# Mutations in a minibinder designed against a Gracilimonas DUF86 protein

Target, a DUF86 domain-containing protein from Gracilimonas (possibly a single domain of it): MKPESRDVERINHIYEAILAIQSFTDNVSEIEFRESALIQSAVIRQFEILGEAASKVTEITKEKYPEVEWRVIKDFRNLLIYEYFRIEVTEIWYSIQYDIPDLKRKIESIRSV

Starting minibinder, 75 residues: QKHLSFAVRVNYIIFKNLVESPEGQKALGITAEEAKEIADEVRKDLDEAVQAGVSNKEILKEVQRLIKFLEDALQ

In silico complex, binder last:
Amino acid sequence: MKPESRDVERINHIYEAILAIQSFTDNVSEIEFRESALIQSAVIRQFEILGEAASKVTEITKEKYPEVEWRVIKDFRNLLIYEYFRIEVTEIWYSIQYDIPDLKRKIESIRSV
Amino acid sequence: QKHLSFAVRVNYIIFKNLVESPEGQKALGITAEEAKEIADEVRKDLDEAVQAGVSNKEILKEVQRLIKFLEDALQ
Repeated sequence: MKPESRDVERINHIYEAILAIQSFTDNVSEIEFRESALIQSAVIRQFEILGEAASKVTEITKEKYPEVEWRVIKDFRNLLIYEYFRIEVTEIWYSIQYDIPDLKRKIESIRSV
Repeated sequence: QKHLSFAVRVNYIIFKNLVESPEGQKALGITAEEAKEIADEVRKDLDEAVQAGVSNKEILKEVQRLIKFLEDALQ
């Protein structure tokens, strides 16, 4: 089995994490998000799962889909794991609003091939 | 309304953490308050640049240059 054959599973894990993030924040305002440690923790965990799956995608697949910011996703995950006390909640909220929908479209495009 | 890209924002956080770290403060010869002021001023400059129409690609290069400067100072 070629190493990149496992990338379908990894792409599906990224997609599932995206859907979970959107589900956890459905009808949630920015103020509610900032005031809810529970929702914050659930979302952060999904960003970590997302980043872990992305880090395991092979270079062959990453080169096929350079529109996905694979390195930046990995860097964000590392910040969340090792320096999460220093990340402002507003940056996570910004990622939910702008980066997650963008990544979702790109992942859906990969999955439809 | 224009927005800083994911790449710029993640790299800004990396820069902020470096300059505000004890090691970054020592390397630059600055206080914790001065480090915070530098990080805040850089963020303001990035926000102003994107609103003025500077591309996120160009802004990213500048943030990465700042990170490299700090990394070199820490060596």

The modelled site was a largely helical surface of the target, where V72, I73, F76, L79, Y94 and Y98 lay among charged residues, including D75, E83, R86, E91 and D99. The binder faced it mainly with helix 1, joined by H3 in the preceding loop and R43 in helix 3. All structures and binding effects described here were computed, and none was measured experimentally.

Each candidate was compared with the parent sequence, meaning the best design up to that point. All mutations were in the binder.

## 1. A7P

A7P left predicted binding essentially unchanged and was not retained. The helix 1 alanine had packed against target V72; proline kept that contact and also reached target E69. Proline usually disrupts helices, but may have been tolerated here because it lay near the start of one.

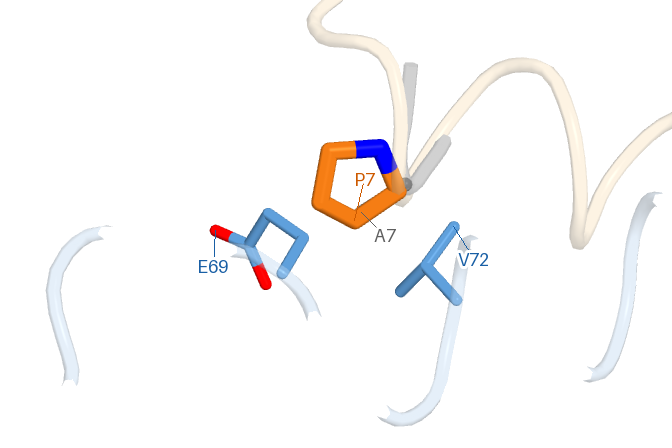
A7P beside target E69 and V72, with the old side chain in gray, the new one in orange and target residues in blue. The close-ups each come from a single predicted structure, whose polar contacts are dashed; only those that persist from model to model count as bonds in the text.

## 2. A7Q + I14D + K16Y

A7Q + I14D + K16Y produced a large predicted loss, with no reliable bound arrangement. In the parent sequence, these helix 1 positions had placed A7 against target V72, I14 against target L79 and K16 only marginally near target E88. Putting a charged aspartate beside the leucine was a plausible cause, although the mutations were not separated.

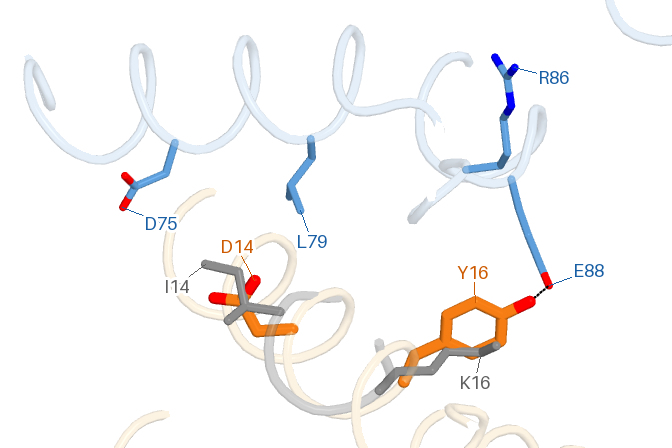
K16Y and I14D, with target D75, L79, R86 and E88.

## 3. E58K

With E58K, the prediction hardly moved, and the parent sequence was kept. Neither glutamate nor lysine at this helix 4 position made a persistent contact with the target, consistent with a charge reversal outside the interface.

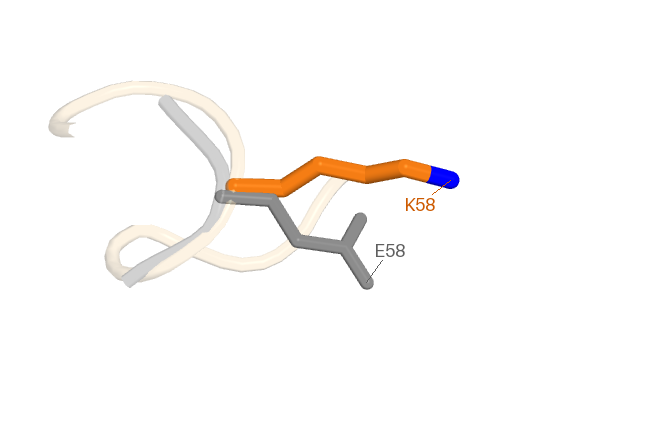
E58K, with no target residue near enough to be drawn.

## 4. A7W + R9K + N17Y

The A7W + R9K + N17Y candidate came out far behind in the prediction and could not be placed confidently on the target. Previously, A7 had touched target V72, R9 had packed on target Y94 and formed a salt bridge with D99, and N17 had hydrogen-bonded to target E83 and R86. The bulky tryptophan might have crowded the interface, or lysine might have lacked arginine's reach, but no single mutation could be blamed.

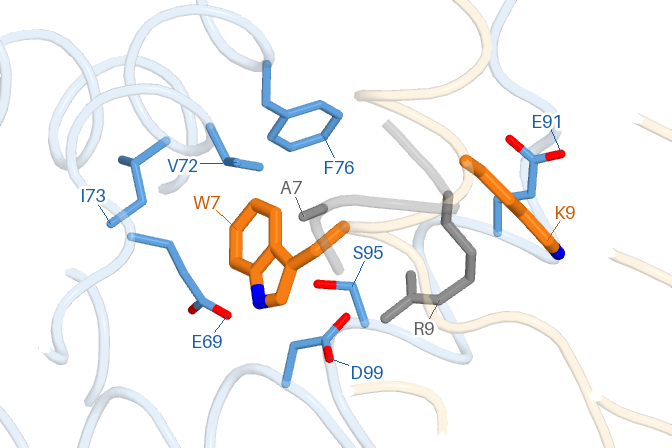
A7W and R9K, with target residues including V72, F76, E91 and D99.

## 5. F6H

F6H was predicted to bind much more weakly, and its position on the target became uncertain. The phenylalanine in helix 1 had packed against target V72, I73, F76 and D99. Histidine is also aromatic but is smaller and more polar, which probably suited this mostly hydrophobic patch poorly.

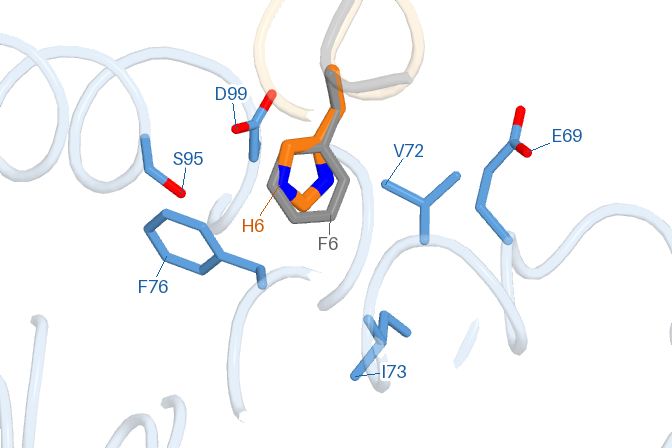
F6H among target residues including V72, I73, F76 and D99.

## 6. I13E

A large predicted loss followed I13E, for which no dependable complex was obtained. The helix 1 isoleucine had rested against target L79 and E91. Glutamate would have removed hydrophobic packing on the leucine and brought a negative charge close to another, either of which could explain the result.

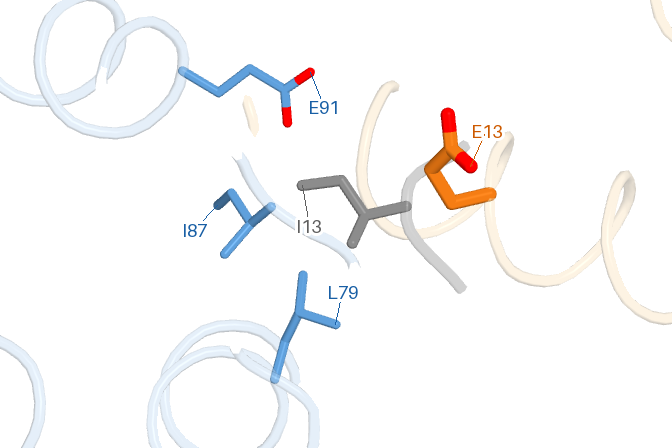
I13E with target L79, I87 and E91.

## 7. N17A

N17A gave a predicted gain and became the parent sequence. The helix 1 asparagine had packed on target E83 and R86, with a hydrogen bond to E83 and a backbone hydrogen bond to R86. Alanine kept only the packing on E83, but contacts appeared elsewhere along the helix: I13 with target I87, I14 with target D75 and K16 with target R86.

The hydrogen bonds may not have repaid the cost of stripping water from the polar groups. Alanine also favors helices more than asparagine does, which could have helped helix 1 settle onto the site.

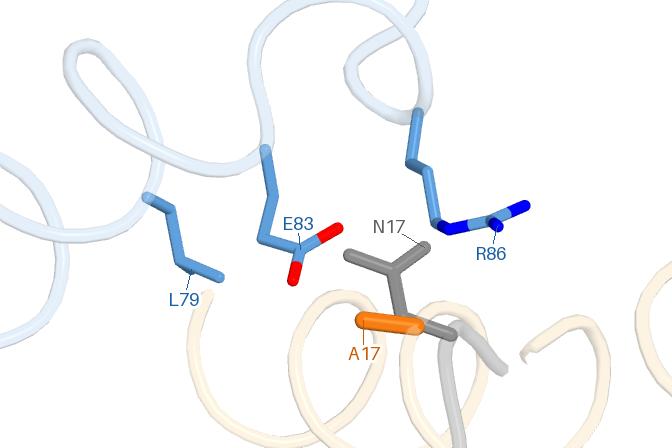
N17A with target L79, E83 and R86.

## 8. H3R + Y12W + E71R

H3R + Y12W + E71R came out ahead in the prediction, and all three mutations were carried forward. In the loop, H3 had packed on target Y98, whereas arginine lay against both Y94 and Y98. In helix 1, Y12 had lacked a persistent contact, and the larger tryptophan reached target E91. Position 71 in helix 4 stayed out of steady contact. Added packing was a reasonable explanation, but this candidate did not show which mutation was responsible.

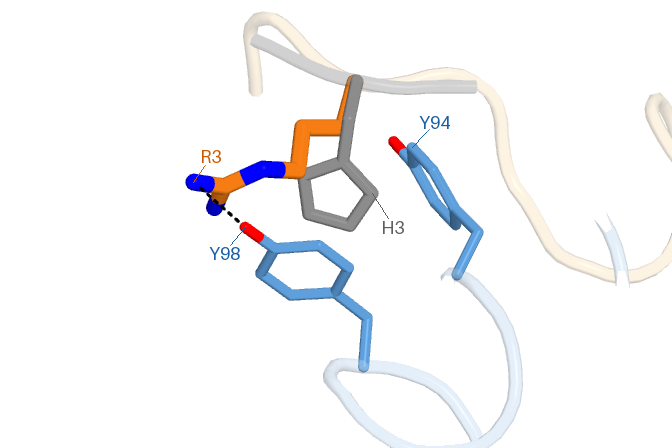
H3R with target Y94 and Y98.

## 9. F6Y

F6Y caused a large predicted loss. Tyrosine still touched target V72, I73 and D99, but no longer packed on target F76. The salt bridge that R9 made with target E91 in the parent sequence also disappeared, as did the packing of K16 on target R86. The added hydroxyl probably fitted the hydrophobic patch poorly and displaced the ring.

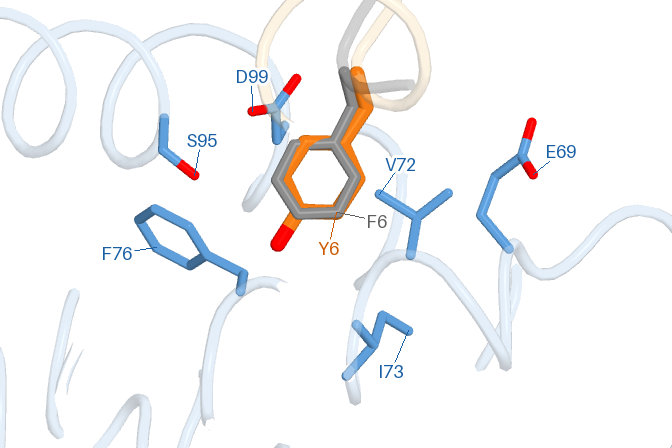
F6Y with target residues including V72, I73, F76 and D99.

## 10. F6P

The F6P candidate fell far behind in the prediction and had no well-defined binding position. Proline could not be expected to span target V72, I73, F76 and D99 as phenylalanine had, and it might also have distorted the helix. Since proline had been tolerated at position 7, loss of the aromatic ring seemed the likelier cause.

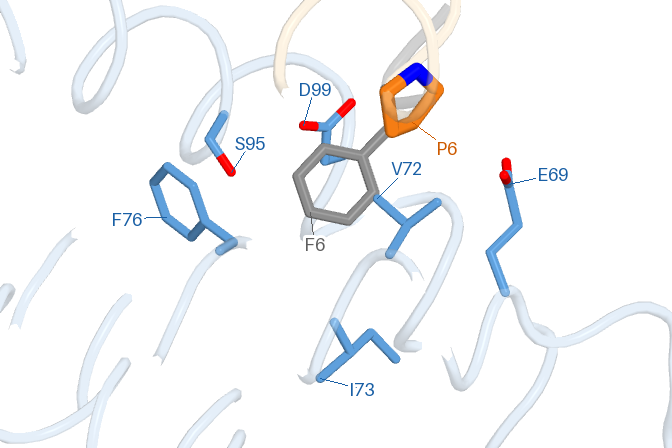
F6P and the surrounding target residues, including V72, I73 and F76.

## 11. A17N

A17N, which restored the original residue, was predicted to bind more weakly. Where alanine had simply packed on target E83, asparagine recovered its hydrogen bonds and packing with target E83 and R86. Meanwhile, R9 lost its salt bridge to target E91, and K16 lost contact with target R86. Alanine had thus been favored over asparagine in both backgrounds, despite making fewer polar interactions, and it was kept.

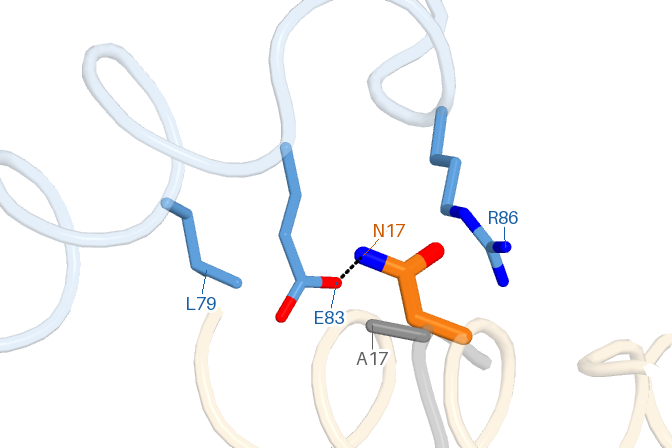
A17N beside target L79, E83 and R86.

## 12. R9N + V10M + W12R

R9N + V10M + W12R brought a large predicted loss and left the complex poorly defined. In the parent sequence, R9 had formed salt bridges with target E91 and D99, hydrogen-bonded to S95 and packed on Y94. V10 had lain against target V72, D75 and F76, and W12 against target E91. A short, neutral asparagine could not replace those salt bridges, and methionine might have overfilled the space occupied by valine. The individual contributions remained unresolved.

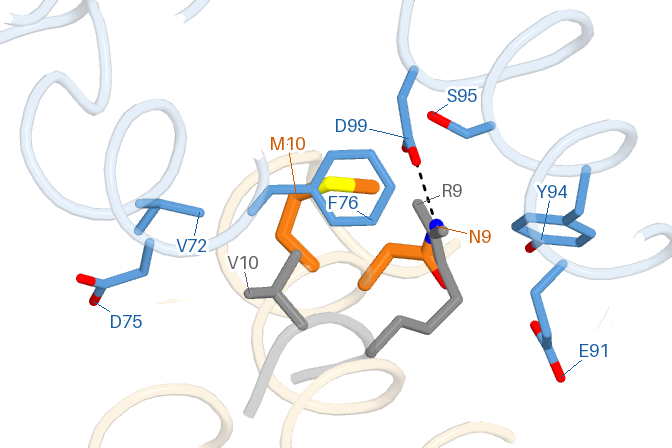
V10M and R9N, with target residues including V72, F76, E91, Y94 and D99.

## 13. A17Y

A17Y made no appreciable difference to predicted binding, so alanine stayed. Tyrosine packed on target L79 instead of E83. The salt bridges from R9 to target E91 and from E20 to target R86 were lost, along with the K16 contact on R86, and the new hydrophobic packing may have compensated. Position 17 could evidently accept a large side chain, so size alone did not explain the disadvantage of asparagine.

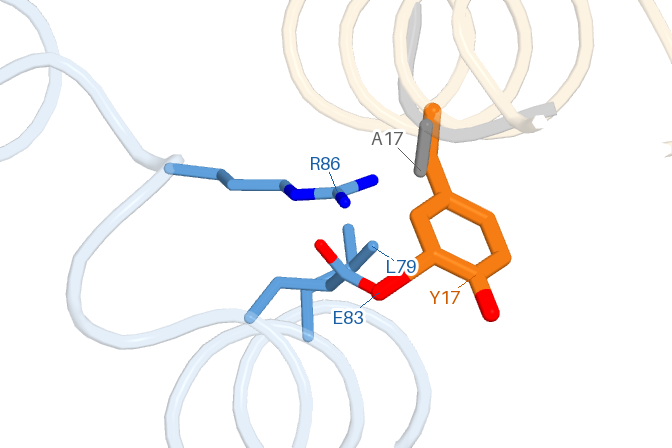
A17Y near target L79, E83 and R86.

## 14. R3H

The reversion R3H came out about level with the parent sequence and was not adopted. Arginine had packed on target Y94 and Y98, while histidine packed on Y94 and hydrogen-bonded to it. Either residue appeared adequate in this loop, suggesting that the gain in candidate 8 owed more to Y12W or E71R. Of those two positions, only W12 touched the target.

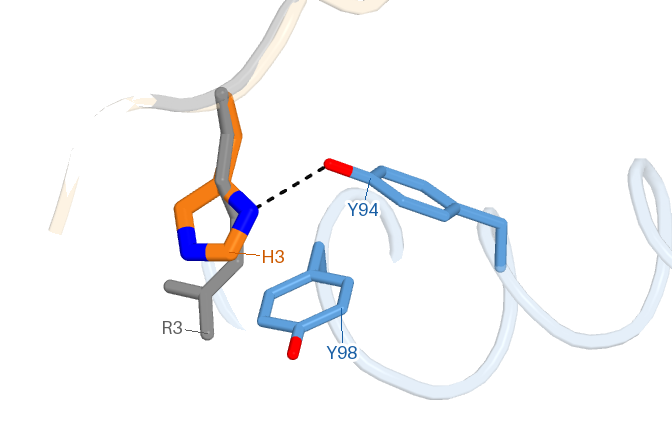
R3H beside target Y94 and Y98.

## 15. F6Y + I14M + R43K

F6Y + I14M + R43K was predicted to bind far more weakly. Tyrosine at position 6 kept target V72 and D99 but lost I73 and F76. Methionine preserved the packing of I14 on target D75 and L79, whereas lysine in helix 3 did not maintain the R43 salt bridge to target E91. R3 also lost target Y94, and R9 lost its bridge to E91. Because F6Y alone had caused a large loss, the effects of the other mutations could not be judged.

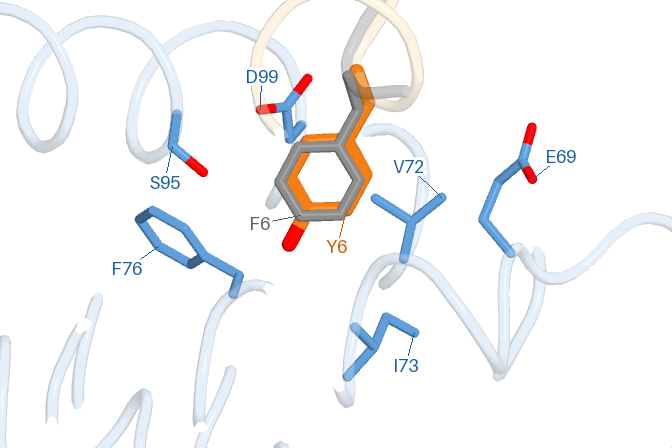
F6Y from this candidate, with target residues including V72, I73, F76 and D99.

## 16. R43D

R43D resulted in a large predicted loss. The salt bridge from helix 3 to target E91 disappeared, and aspartate made no steady contact in its place. Other contacts shifted as well: R3 left target Y94, K16 left target R86, and A17 moved from target E83 to R86. Unlike the charge reversal at position 58, this one faced an acidic target residue and probably exchanged attraction for repulsion.

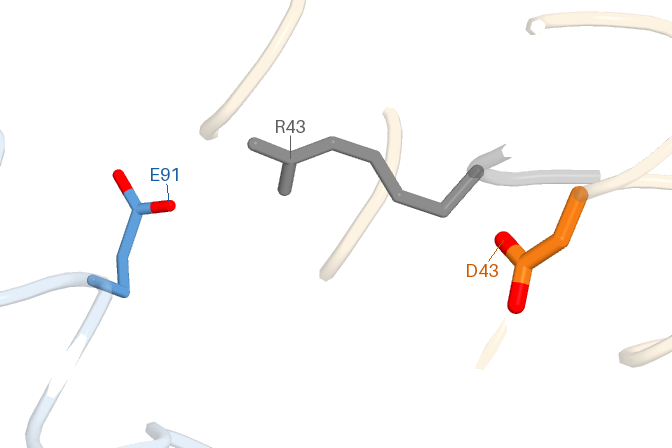
R43D opposite target E91.

## 17. R3N + F6L + A7L

In the prediction, R3N + F6L + A7L came out far behind. N3 retained target Y94 and Y98, and L7 retained target V72, but L6 lost target I73 while keeping V72, F76 and D99. V10 shifted from target V72 and D75 to L79, and I14 lost D75. A new backbone hydrogen bond between L4 and target Y94 and a salt bridge between K16 and target E88 did not make up the deficit. Poorer filling of the phenylalanine site may have shifted the helix, although F6L was not tested alone.

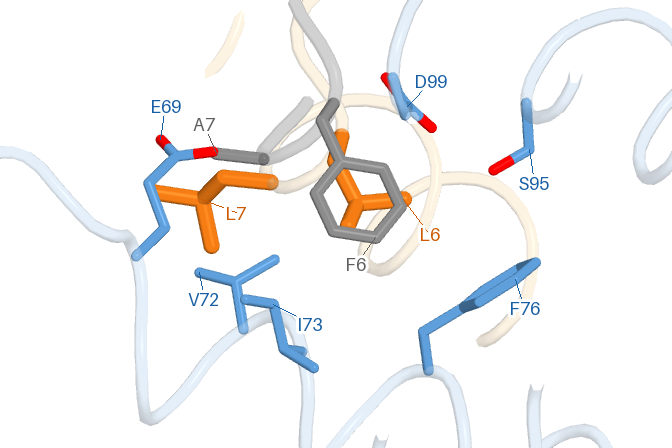
F6L and A7L, with target residues including E69, V72, I73 and F76.

## 18. I13L

I13L was predicted to bind more tightly and became the parent sequence. Isoleucine had packed on target L79, I87 and E91; leucine kept L79 and I87 and exchanged E91 for F76. Its branch lies farther from the backbone, which apparently gave it more fully hydrophobic surroundings, in keeping with the poor result for glutamate here. The gain came despite loss of the salt bridge between R9 and target E91.

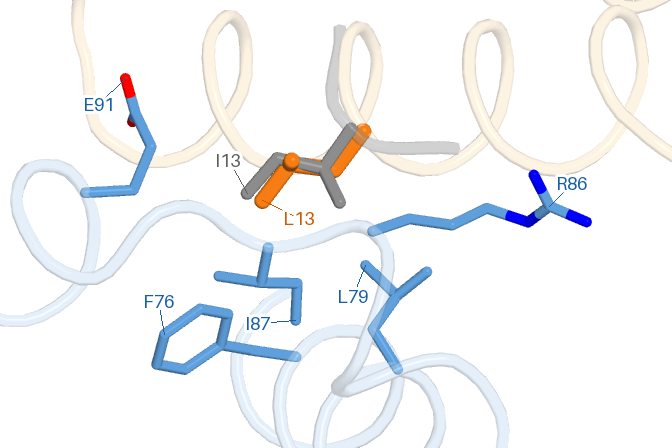
I13L with target F76, L79, R86, I87 and E91.

## 19. R3E

R3E led to a predicted loss and was discarded. Arginine had packed on target Y98 in the parent sequence, and glutamate replaced this with a hydrogen bond to target Y94. Histidine had made a similar bond without penalty but had also packed on the tyrosine. The lack of such packing, or the negative charge near an acidic surface, may therefore have mattered.

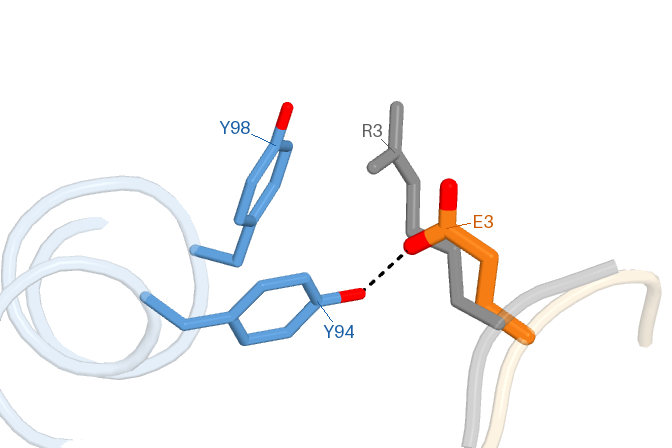
R3E near target Y94 and Y98.

## Final design and preferences of the site

The best design was candidate 18, which carried H3R + Y12W + I13L + N17A + E71R. It came out far ahead of the starting sequence in the prediction, with a confidently modelled interface.

Final sequence: QKRLSFAVRVNWLIFKALVESPEGQKALGITAEEAKEIADEVRKDLDEAVQAGVSNKEILKEVQRLIKFLRDALQ

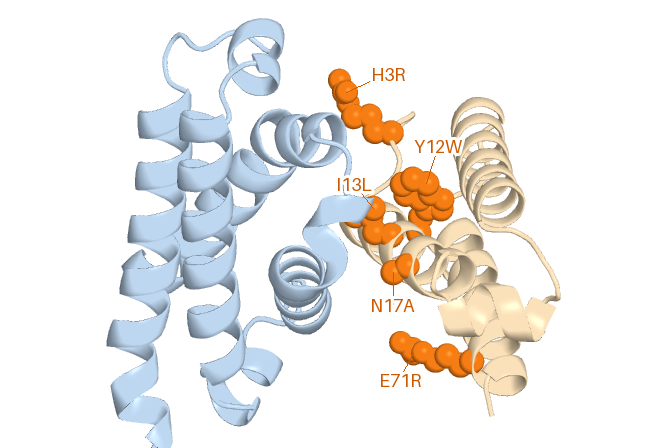
The final complex, with the target in pale blue, the binder in pale orange and side chains that differ from the start as orange spheres.

The predictions favored a hydrophobic face on helix 1 covering target V72, I73, F76, L79 and I87. Phenylalanine was preferred at binder position 6 and leucine at position 13. V10 and I14 completed this face, although neither was mutated alone.

Around it, the favored design paired R43 with target E91 and R9 with target D99, and packed W12 on E91. Direct support was strongest for R43, since positions 9 and 12 changed only in combinations. K16 and E20 both contacted target R86, but those contacts could be lost with little predicted effect. Position 17 accepted alanine or tyrosine, and position 3 accepted arginine or histidine beside the target tyrosines.

The predictions argued against histidine, tyrosine or proline at binder position 6, asparagine at position 17, and acidic side chains at positions 3, 13 and 43. Overall, they favored close hydrophobic packing bordered by arginines facing the target's acidic residues, and gave little reason to sacrifice that packing for additional hydrogen bonds.